# Changing a minibinder against an AraC-family regulator

The target is a bacterial transcriptional regulator of the AraC family.

Target sequence: MNVNQETLEKISTMSGTKLKNLFKEKYGQSITEYTQGKRMNVAETLLLNTKLPIKEIAQSVGYSSHSKFSIYYKRYKGKLPSEVRNLTCDHHNLNCDCSD

Starting binder sequence: MMTEKEYRLKRLKKAIKELKKAAKNNKNSKEIKEILDMLEELIEVAQLLPDPEADPLIDLMYIIIQA

Co-folded model of the target and the binder:
């Protein structure tokens, strides 16, 4: 890939507003809405299909803070990550540790 | 072994870092940085997506910076 002043001039003539409008036209969402939705969907898949600690799931989808990830996940999915993890854990035995 | 998706994303990341560095003293550096930051966010998400879903997004990013 050739990066040069020609590329910078082309990028500089594209406004951030134009890029945002083109993205929303193509994907039906803002860039932020699209990216957050995808991160939370991937996180949900990991919660349901793996035994990875919730902290590691948060890091893998781009959150350095477990607490911040959990807040945004609940906002987006309606349940805390630990609550989703508990749904996949066998709860016949209340000693099951599904928290991380 | 690196997949084609991983290779294409690696090239985009490298190009964006070089473009940010080259844009440091450009008169439009704020506008260029804003667009490059948006592309970086899209790259991070594309790495998480299955190849069929990631490929159109990667194509768009290449068009923005290669054309």
């Amino acid at each position: 890939m050739n990066v040069n002043q020609e590329t910078l001039e082309k990028i500089s003539t594209m406004s951030g507003t134009k890029l945002k409008n083109l993205f929303k036209e193509k994907y039906g969402q803002s860039i932020t809405e699209y990216t957050q939705g995808k991160r939370m969907n991937v996180a949900e898949t990991l919660l349901l299909n793996t035994k990875l600690p919730i902290k590691e799931i948060a890091q893998s989808v781009g959150y350095s803070s477990h607490s911040k990830f959990s807040i945004y996940y609940k906002r987006y999915k309606g349940k805390l990550p630990s609550e989703v993890r508990n749904l996949t854990c066998d709860h016949h035995n209340l000693n099951c540790d599904c928290s991380d | 072994m690196m997949t084609e998706k991983e290779y294409r994303l690696k090239r985009l990341k490298k190009a964006i870092k070089e473009l940010k560095k080259a844009a440091k003293n450009n008169k439009n550096s704020k506008e260029i940085k804003e667009i490059l930051d948006m592309l970086e966010e899209l790259i991070e998400v594309a790495q998480l997506l299955p190849d069929p879903e990631a490929d159109p997004l990667i194509d768009l990013m290449y068009i923005i910076i290669q054309a």

Every structure and binding outcome here is a prediction from a modeled interface, not a measurement.

## Trial 1: L to I at position 12, A to P at position 67

These changes appear inconsequential for predicted binding, so the starting sequence remains the working design. In binder helix 1, L12 only grazes target M1, and I12 makes no lasting contact. At the binder's tail, P67 reaches target V3, which A67 does not, and binder Q66 gains a backbone hydrogen bond to target K10. The additions bring no net benefit.

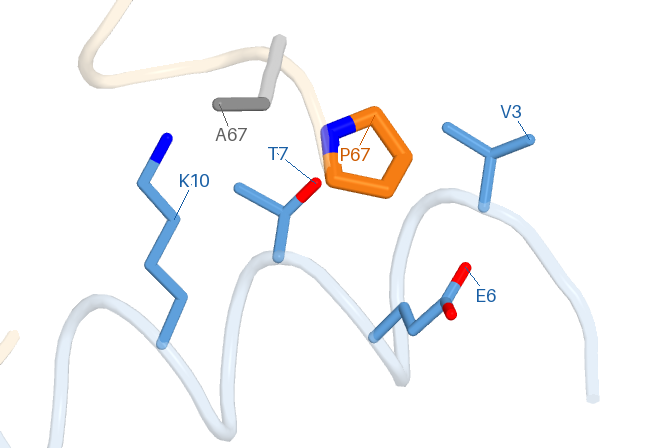
A to P at position 67 near target V3, T7 and K10, with the old side chain gray, the new one orange and target residues blue. Here and below, any dashes link polar atoms that lie close in one sampled model; the text counts only contacts that most of the models share.

## Trial 2: L to A at position 19, E to K at position 53

Set against the working design, this variant is predicted to be a far weaker binder, and it finds no reliable placement. Binder L19, in helix 1, nestles against target V3, T7, L8 and I11, while binder E53, in helix 3, forms a salt bridge with target K38. Alanine would leave a hydrophobic gap and lysine would face a like charge. Either could explain the loss.

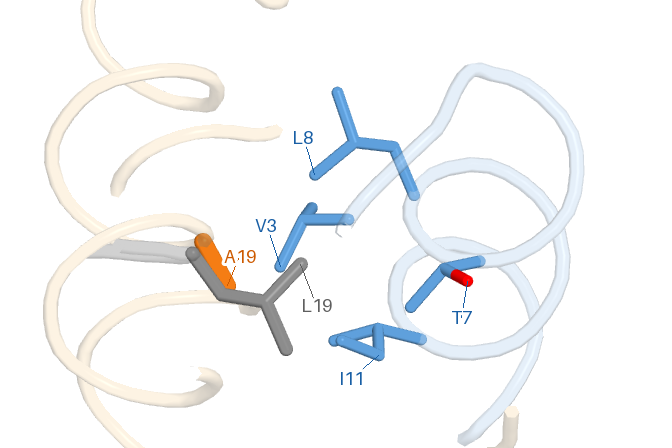
L to A at binder position 19, with target V3, T7, L8 and I11.

## Trial 3: L to I at position 48, L to K at position 57

The binder carrying I48 and K57 falls far short of the working design in predicted binding, and its position on the target becomes uncertain. Binder L48, in helix 2, touches target V61; L57, in helix 3, lies against target F23, Y27 and Y34. A charge among those aromatic rings is the likelier problem, although the changes are not tested separately.

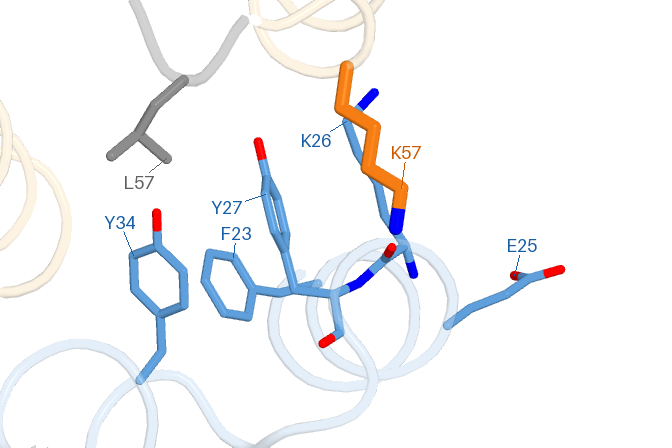
L to K at binder position 57, overlaid on the earlier design's pose, with target F23, Y27 and Y34.

## Trial 4: E to Q at position 18, E to V at position 41

The complex with this variant is predicted to be less tight than with the working design. In binder helix 1, E18 rests on target V3, whereas Q18 merely brushes it and target M1. In helix 2, V41 still touches target T35 but cannot make glutamate's hydrogen bond to it. Both contacts thin out, leaving the cause unresolved.

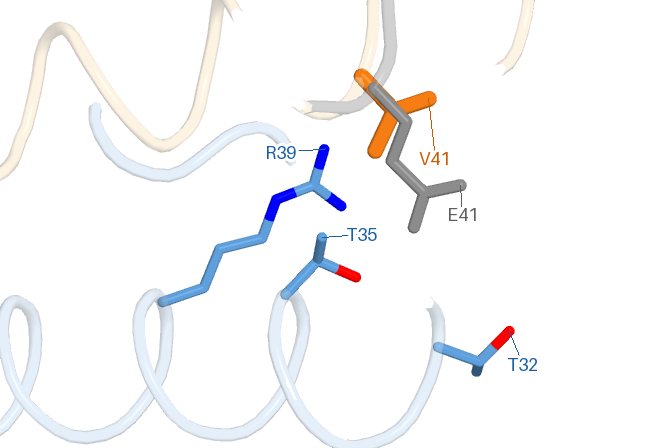
E to V at binder position 41, with target T32, T35 and R39.

## Trial 5: A to V at position 22, I to N at position 35, E to R at position 41

Together, these changes appear highly detrimental to predicted binding, and no dependable complex emerges. Binder A22, in helix 1, meets target L8, and I35, in helix 2, meets target I11 and M14. N35 would put a polar amide on that greasy surface, while R41 would bring positive charge near target R39. Both are plausible penalties, and V22's role is unknown.

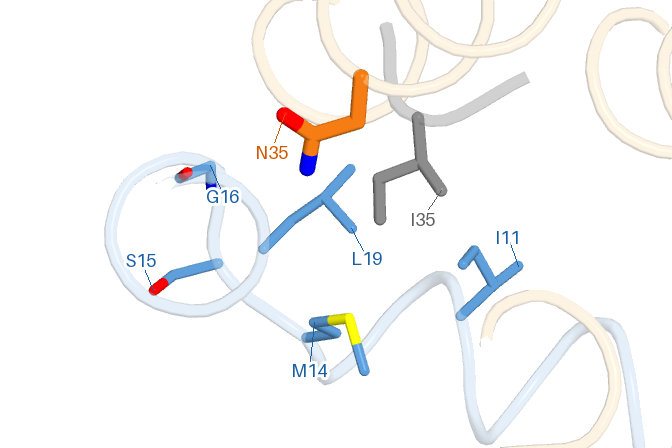
I to N at binder position 35, with target I11, M14 and S15.

## Trial 6: I to V at position 35, A to Q at position 67

Compared with the working design, this variant is a stronger predicted binder, and it takes over that role. Binder V35 stays hydrophobic and keeps target I11, exchanging contact with target M14 for S15. Q67 anchors the previously unengaged tail through a backbone hydrogen bond to target K10. Either a better fit at 35 or the anchored tail could account for the gain.

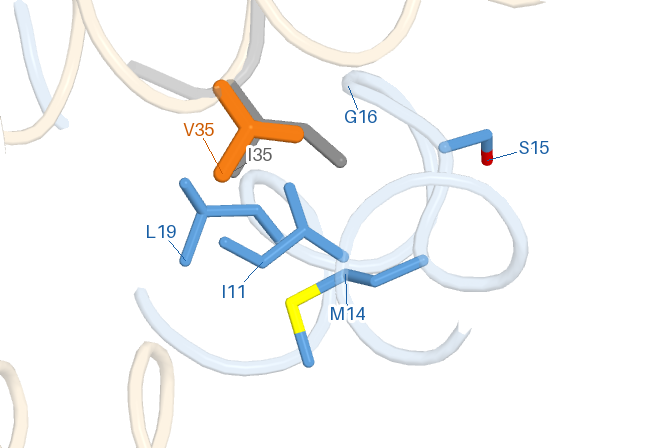
I to V at binder position 35, with target I11, M14 and S15.

## Trial 7: L to E at position 49, L to P at position 60

With E49 and P60, the binder is predicted to underperform the working design badly, with no trustworthy docking arrangement. Binder L49, in a loop, leans on target K38, and L60, in helix 3, skims target L22, F23 and Y27. Proline lacks the backbone NH that a helix needs, so it may distort helix 3. Losing leucine's packing at 49 could also contribute.

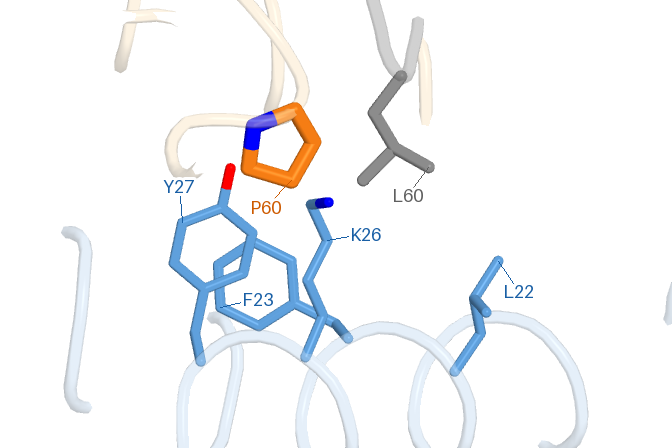
L to P at binder position 60, overlaid on the earlier design's pose, with target L22, F23 and Y27.

## Trial 8: R to E at position 11, E to Q at position 18, L to F at position 60

The modeled complex is tighter than that of the working design, and all three changes carry forward. Where binder L60 hardly reaches the target, F60 settles against target L19, L22, F23, K26 and Y27. The larger ring plausibly fills a mostly hydrophobic hollow, though it cannot take sole credit. In helix 1, E11 replaces arginine's packing on target M1 with a hydrogen bond to its backbone, and Q18 keeps contact with target V3. Binder E34 and P56 also gain hydrogen bonds to target G16 and Y27, respectively.

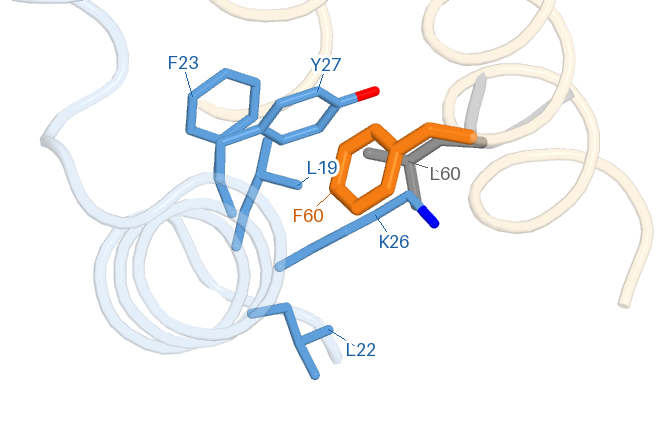
L to F at binder position 60, with target L19, L22, F23, K26 and Y27.

## Trial 9: E to V at position 11, M to E at position 38, E to N at position 41

This combination appears detrimental to predicted binding. Binder V11 touches target M1 without the hydrogen bond. In helix 2, M38 lies on target G16, L19 and K20, whereas E38 sets a charge against hydrophobic target L19 and I31, probably a poor match. N41 loses the hydrogen bond to target T35 and trades a salt bridge with target R39 for a hydrogen bond.

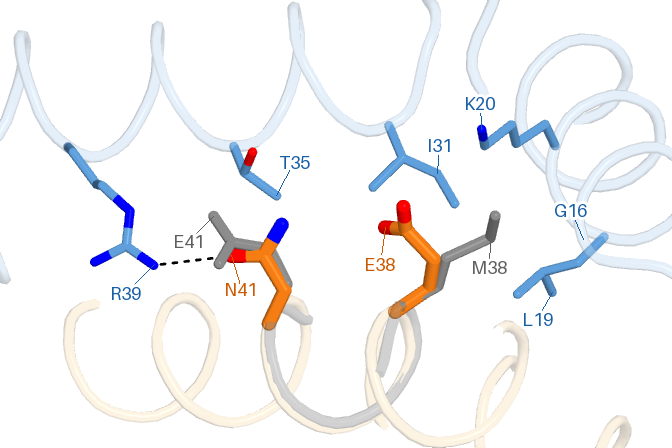
M to E at binder position 38 and E to N at position 41, with target L19, I31, T35 and R39.

## Trial 10: N to E at position 28, L to M at position 57

Beside the working design, this variant is a weaker predicted binder. Binder N28, in a loop, sits on target S12, which E28 scarcely touches. M57 meets target Y34 just as leucine does, while binder E41 loses its hydrogen bond to target T35. These modest shifts do not clearly explain the decline.

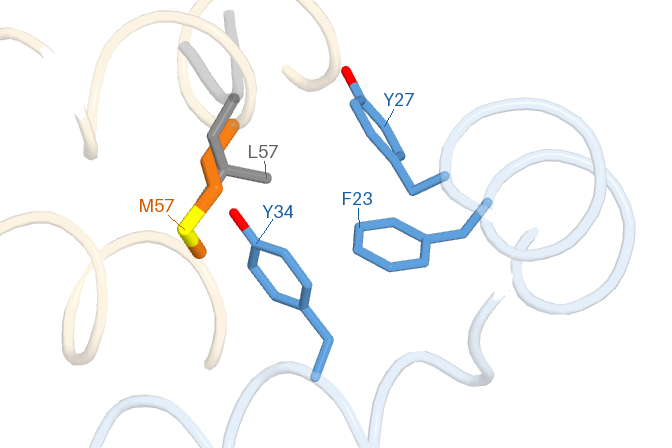
L to M at binder position 57, with target F23, Y27 and Y34.

## Trial 11: M to L at position 38, E to P at position 41

The binder carrying L38 and P41 roughly matches the working design in predicted binding and is not adopted. L38 preserves methionine's contacts with target G16, L19 and K20, suggesting that another hydrophobic residue can serve here. P41 gives up both polar links to target T35 and R39. Those links therefore seem dispensable in this pairing, which cautions against blaming earlier losses on them alone.

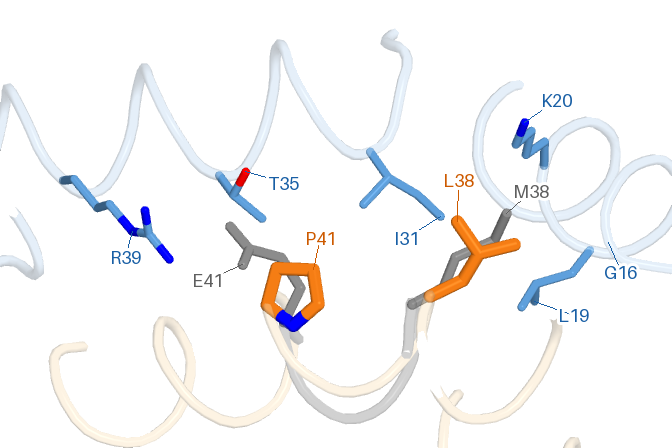
M to L at binder position 38 and E to P at position 41, with target G16, L19, K20, T35 and R39.

## Trial 12: A to M at position 22, E to Q at position 40

This variant is expected to bind the target more tightly than the working design, and replaces it. Binder M22 keeps alanine's contact with target L8 and extends to target N4. Position 40, in helix 2, makes no sustained contact as either residue. Methionine's longer reach is the more direct explanation, though removing a charge could matter too. The gain comes despite binder E34 losing its hydrogen bond to target G16.

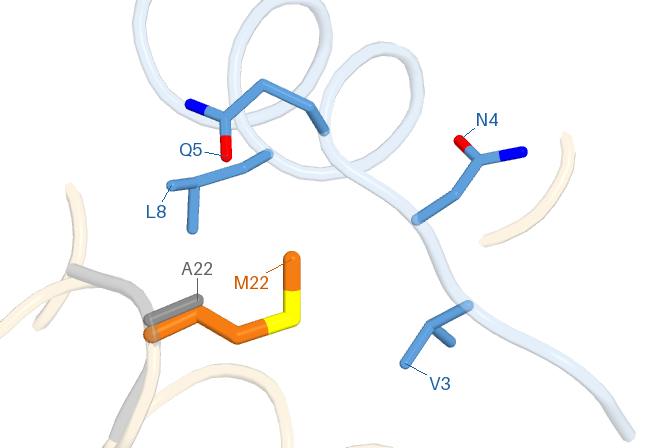
A to M at binder position 22, with target N4 and L8.

## Trial 13: Q to I at position 18, V to H at position 45

These changes appear strongly detrimental to predicted binding. Binder I18 retains contact with target V3. In helix 2, V45 fits against target T35, K38 and R39, but H45 keeps only T35. Binder M38 loses target I31 and binder E41 loses target T35, while new contacts form around binder positions 49 to 53. The bulkier, polar ring may be pushing helix 2 out of place.

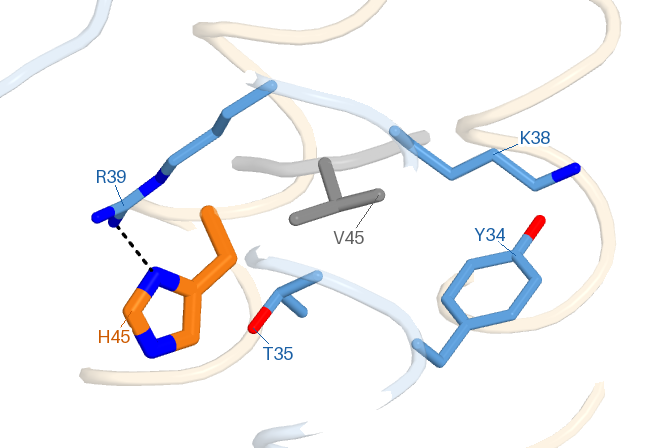
V to H at binder position 45, with target T35, K38 and R39.

## Trial 14: I to V at position 32, E to D at position 44

Set against the working design, this variant is an equivalent binder in the prediction, so neither change is kept. In binder helix 2, V32 covers target L8, I11 and S12 as isoleucine does. The shorter D44 loses glutamate's salt bridge with target R39 at no evident cost, perhaps because water competes for such charged pairs.

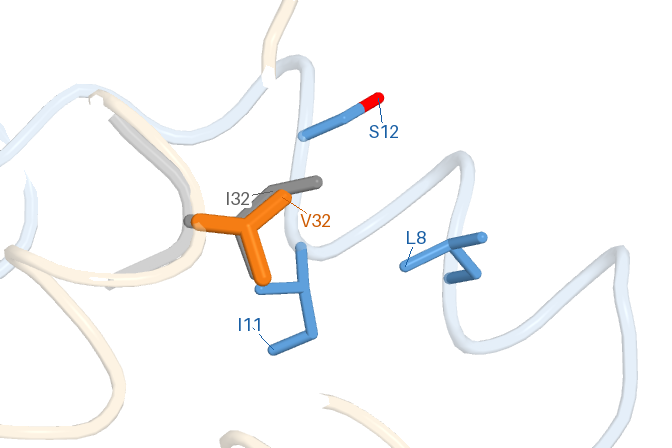
I to V at binder position 32, with target L8, I11 and S12.

## Trial 15: A to V at position 23, I to F at position 32, V to I at position 35

With these changes, the binder underperforms the working design in predicted binding. Position 23, in helix 1, only grazes target L8 either way, and F32 has the same partners as isoleucine. I35 shifts away from target I11 toward G16 and L19, while binder L19, N28 and E34 each lose a contact. All three side chains grow, so crowding is a reasonable inference.

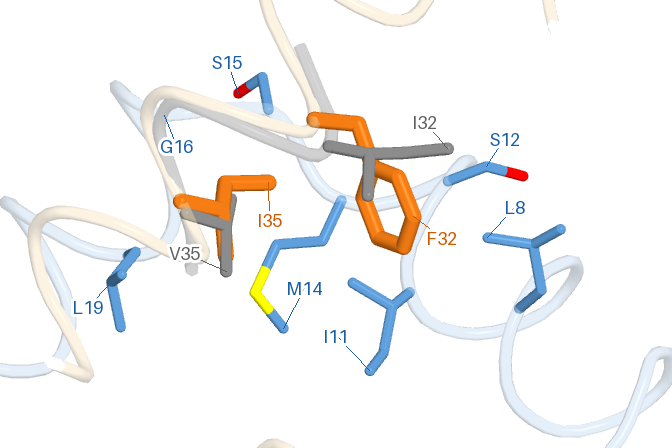
V to I at binder position 35 and I to F at position 32, with target L8, I11, S12, G16 and L19.

## Trial 16: K to E at position 21, I to V at position 32

The modeled complex is about as tight as that of the working design, which stays in place. Position 21, in binder helix 1, does not engage the target with either charge. V32 again preserves the contacts with target L8, I11 and S12.

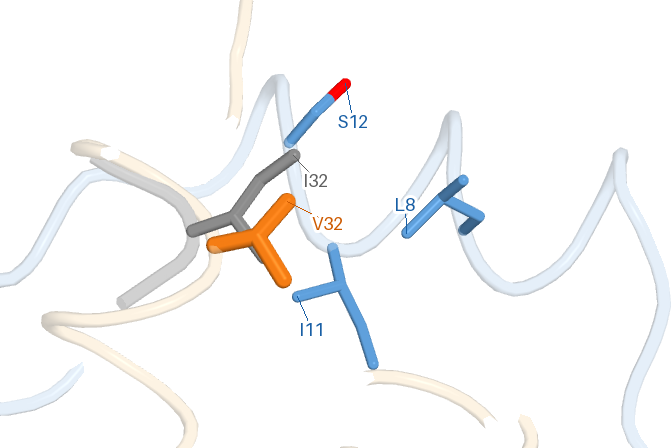
I to V at binder position 32, beside target L8, I11 and S12.

## Trial 17: I to V at position 32, Q to N at position 66

This pair appears to make little difference to predicted binding and is set aside. Binder V32 holds the same patch once more. At the end of helix 3, the shorter N66 all but loses glutamine's contact with target M1, suggesting that this contact contributes little.

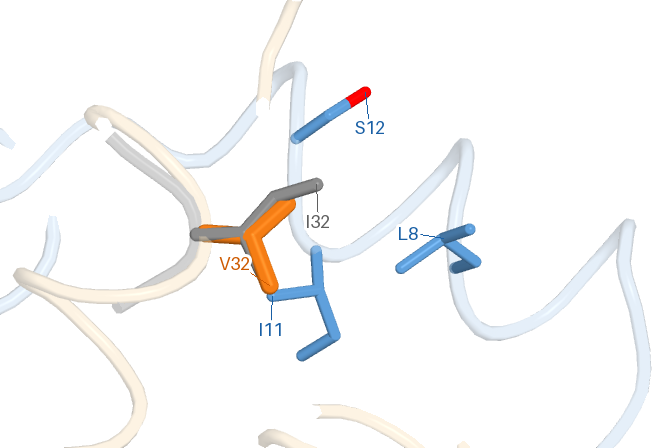
Target L8, I11 and S12 around I to V at binder position 32.

## Trial 18: Y to R at position 7, K to N at position 20

This variant is predicted to be on a par with the working design and is not retained. Neither helix 1 position holds on to the target before or after. Target M1 gains packing from binder E11 and loses it from binder L12, with no net effect.

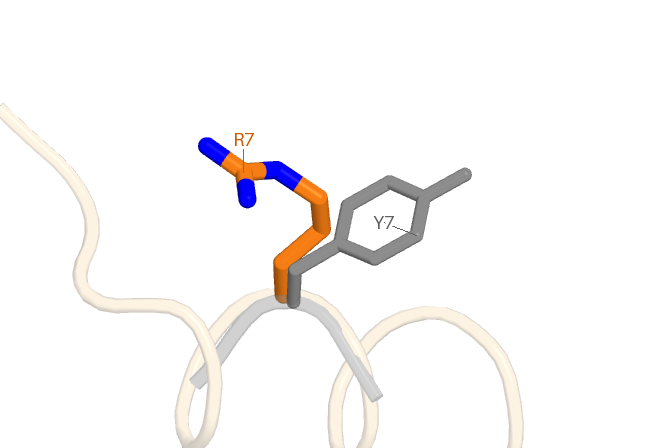
Y to R at binder position 7, with no target residue close enough to draw.

## Trial 19: E to R at position 34, E to Y at position 44

The binder carrying R34 and Y44 trails the working design in predicted binding. R34, in helix 2, still touches target G16. Y44 replaces the salt bridge with packing on target R39, V61 and G62, plus hydrogen bonds to the backbone of target S60 and G62. However, binder M38, E41 and V45 lose interactions with target I31, T35 and R39, respectively. The new contacts may come at the expense of how helix 2 sits, and the charge reversal at 34 may also hurt.

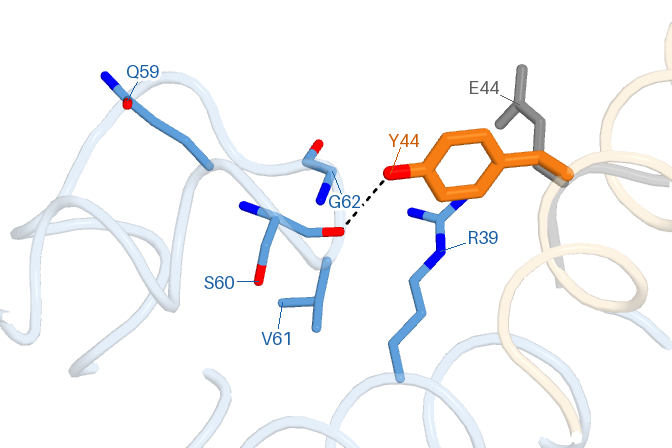
E to Y at binder position 44, with target R39, S60, V61 and G62.

## The resulting design

The best design comes from trial 12 and differs from the start at E11, Q18, M22, V35, Q40, F60 and Q67. It is predicted to bind far more strongly, through a confidently modeled interface.

Final binder sequence: MMTEKEYRLKELKKAIKQLKKMAKNNKNSKEIKEVLDMLQELIEVAQLLPDPEADPLIDFMYIIIQQ

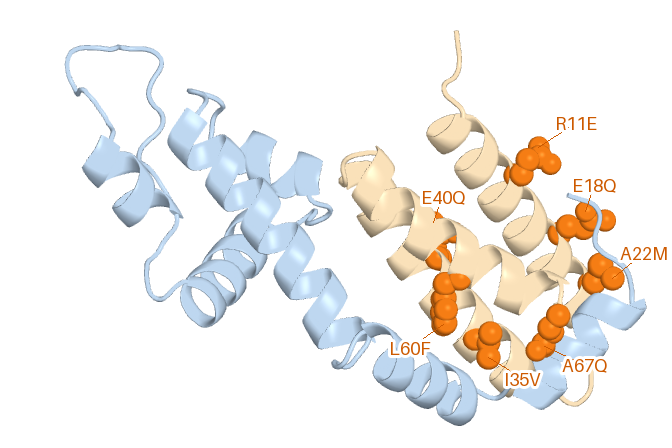
The final complex, with the target pale blue, the binder pale orange and the changed side chains as orange spheres.

## What this target wants from a binder

The predictions favor well-fitted hydrophobic side chains on all three binder helices, although every trial combines changes and individual preferences remain inferences. Binder L19, M22 and I32 or V32 cover the target's N-terminal stretch around L8. Along helix 2, compact V35 meets target I11 and M14, methionine or leucine at 38 meets target L19, L42 meets target F23 and I31, and small V45 fits beside target T35, K38 and R39. On helix 3, L57 and aromatic F60 engage the target's patch of L22, F23, Y27 and Y34.

Around this core, the favored design has binder E53 paired with target K38, E11 hydrogen-bonded to target M1 and the backbone of Q67 bonded to target K10. The polar links at binder positions 41 and 44 seem less essential, and positions 7, 20 and 21 tolerate the changes tried.

The predictions argue against shrinking binder L19, reversing the charge at 53, placing polar or charged residues at 35, 38 or 57, and putting proline at 60. They also disfavor extra bulk at 32, 35 and 45, and new contacts that cost helix 2 its existing ones.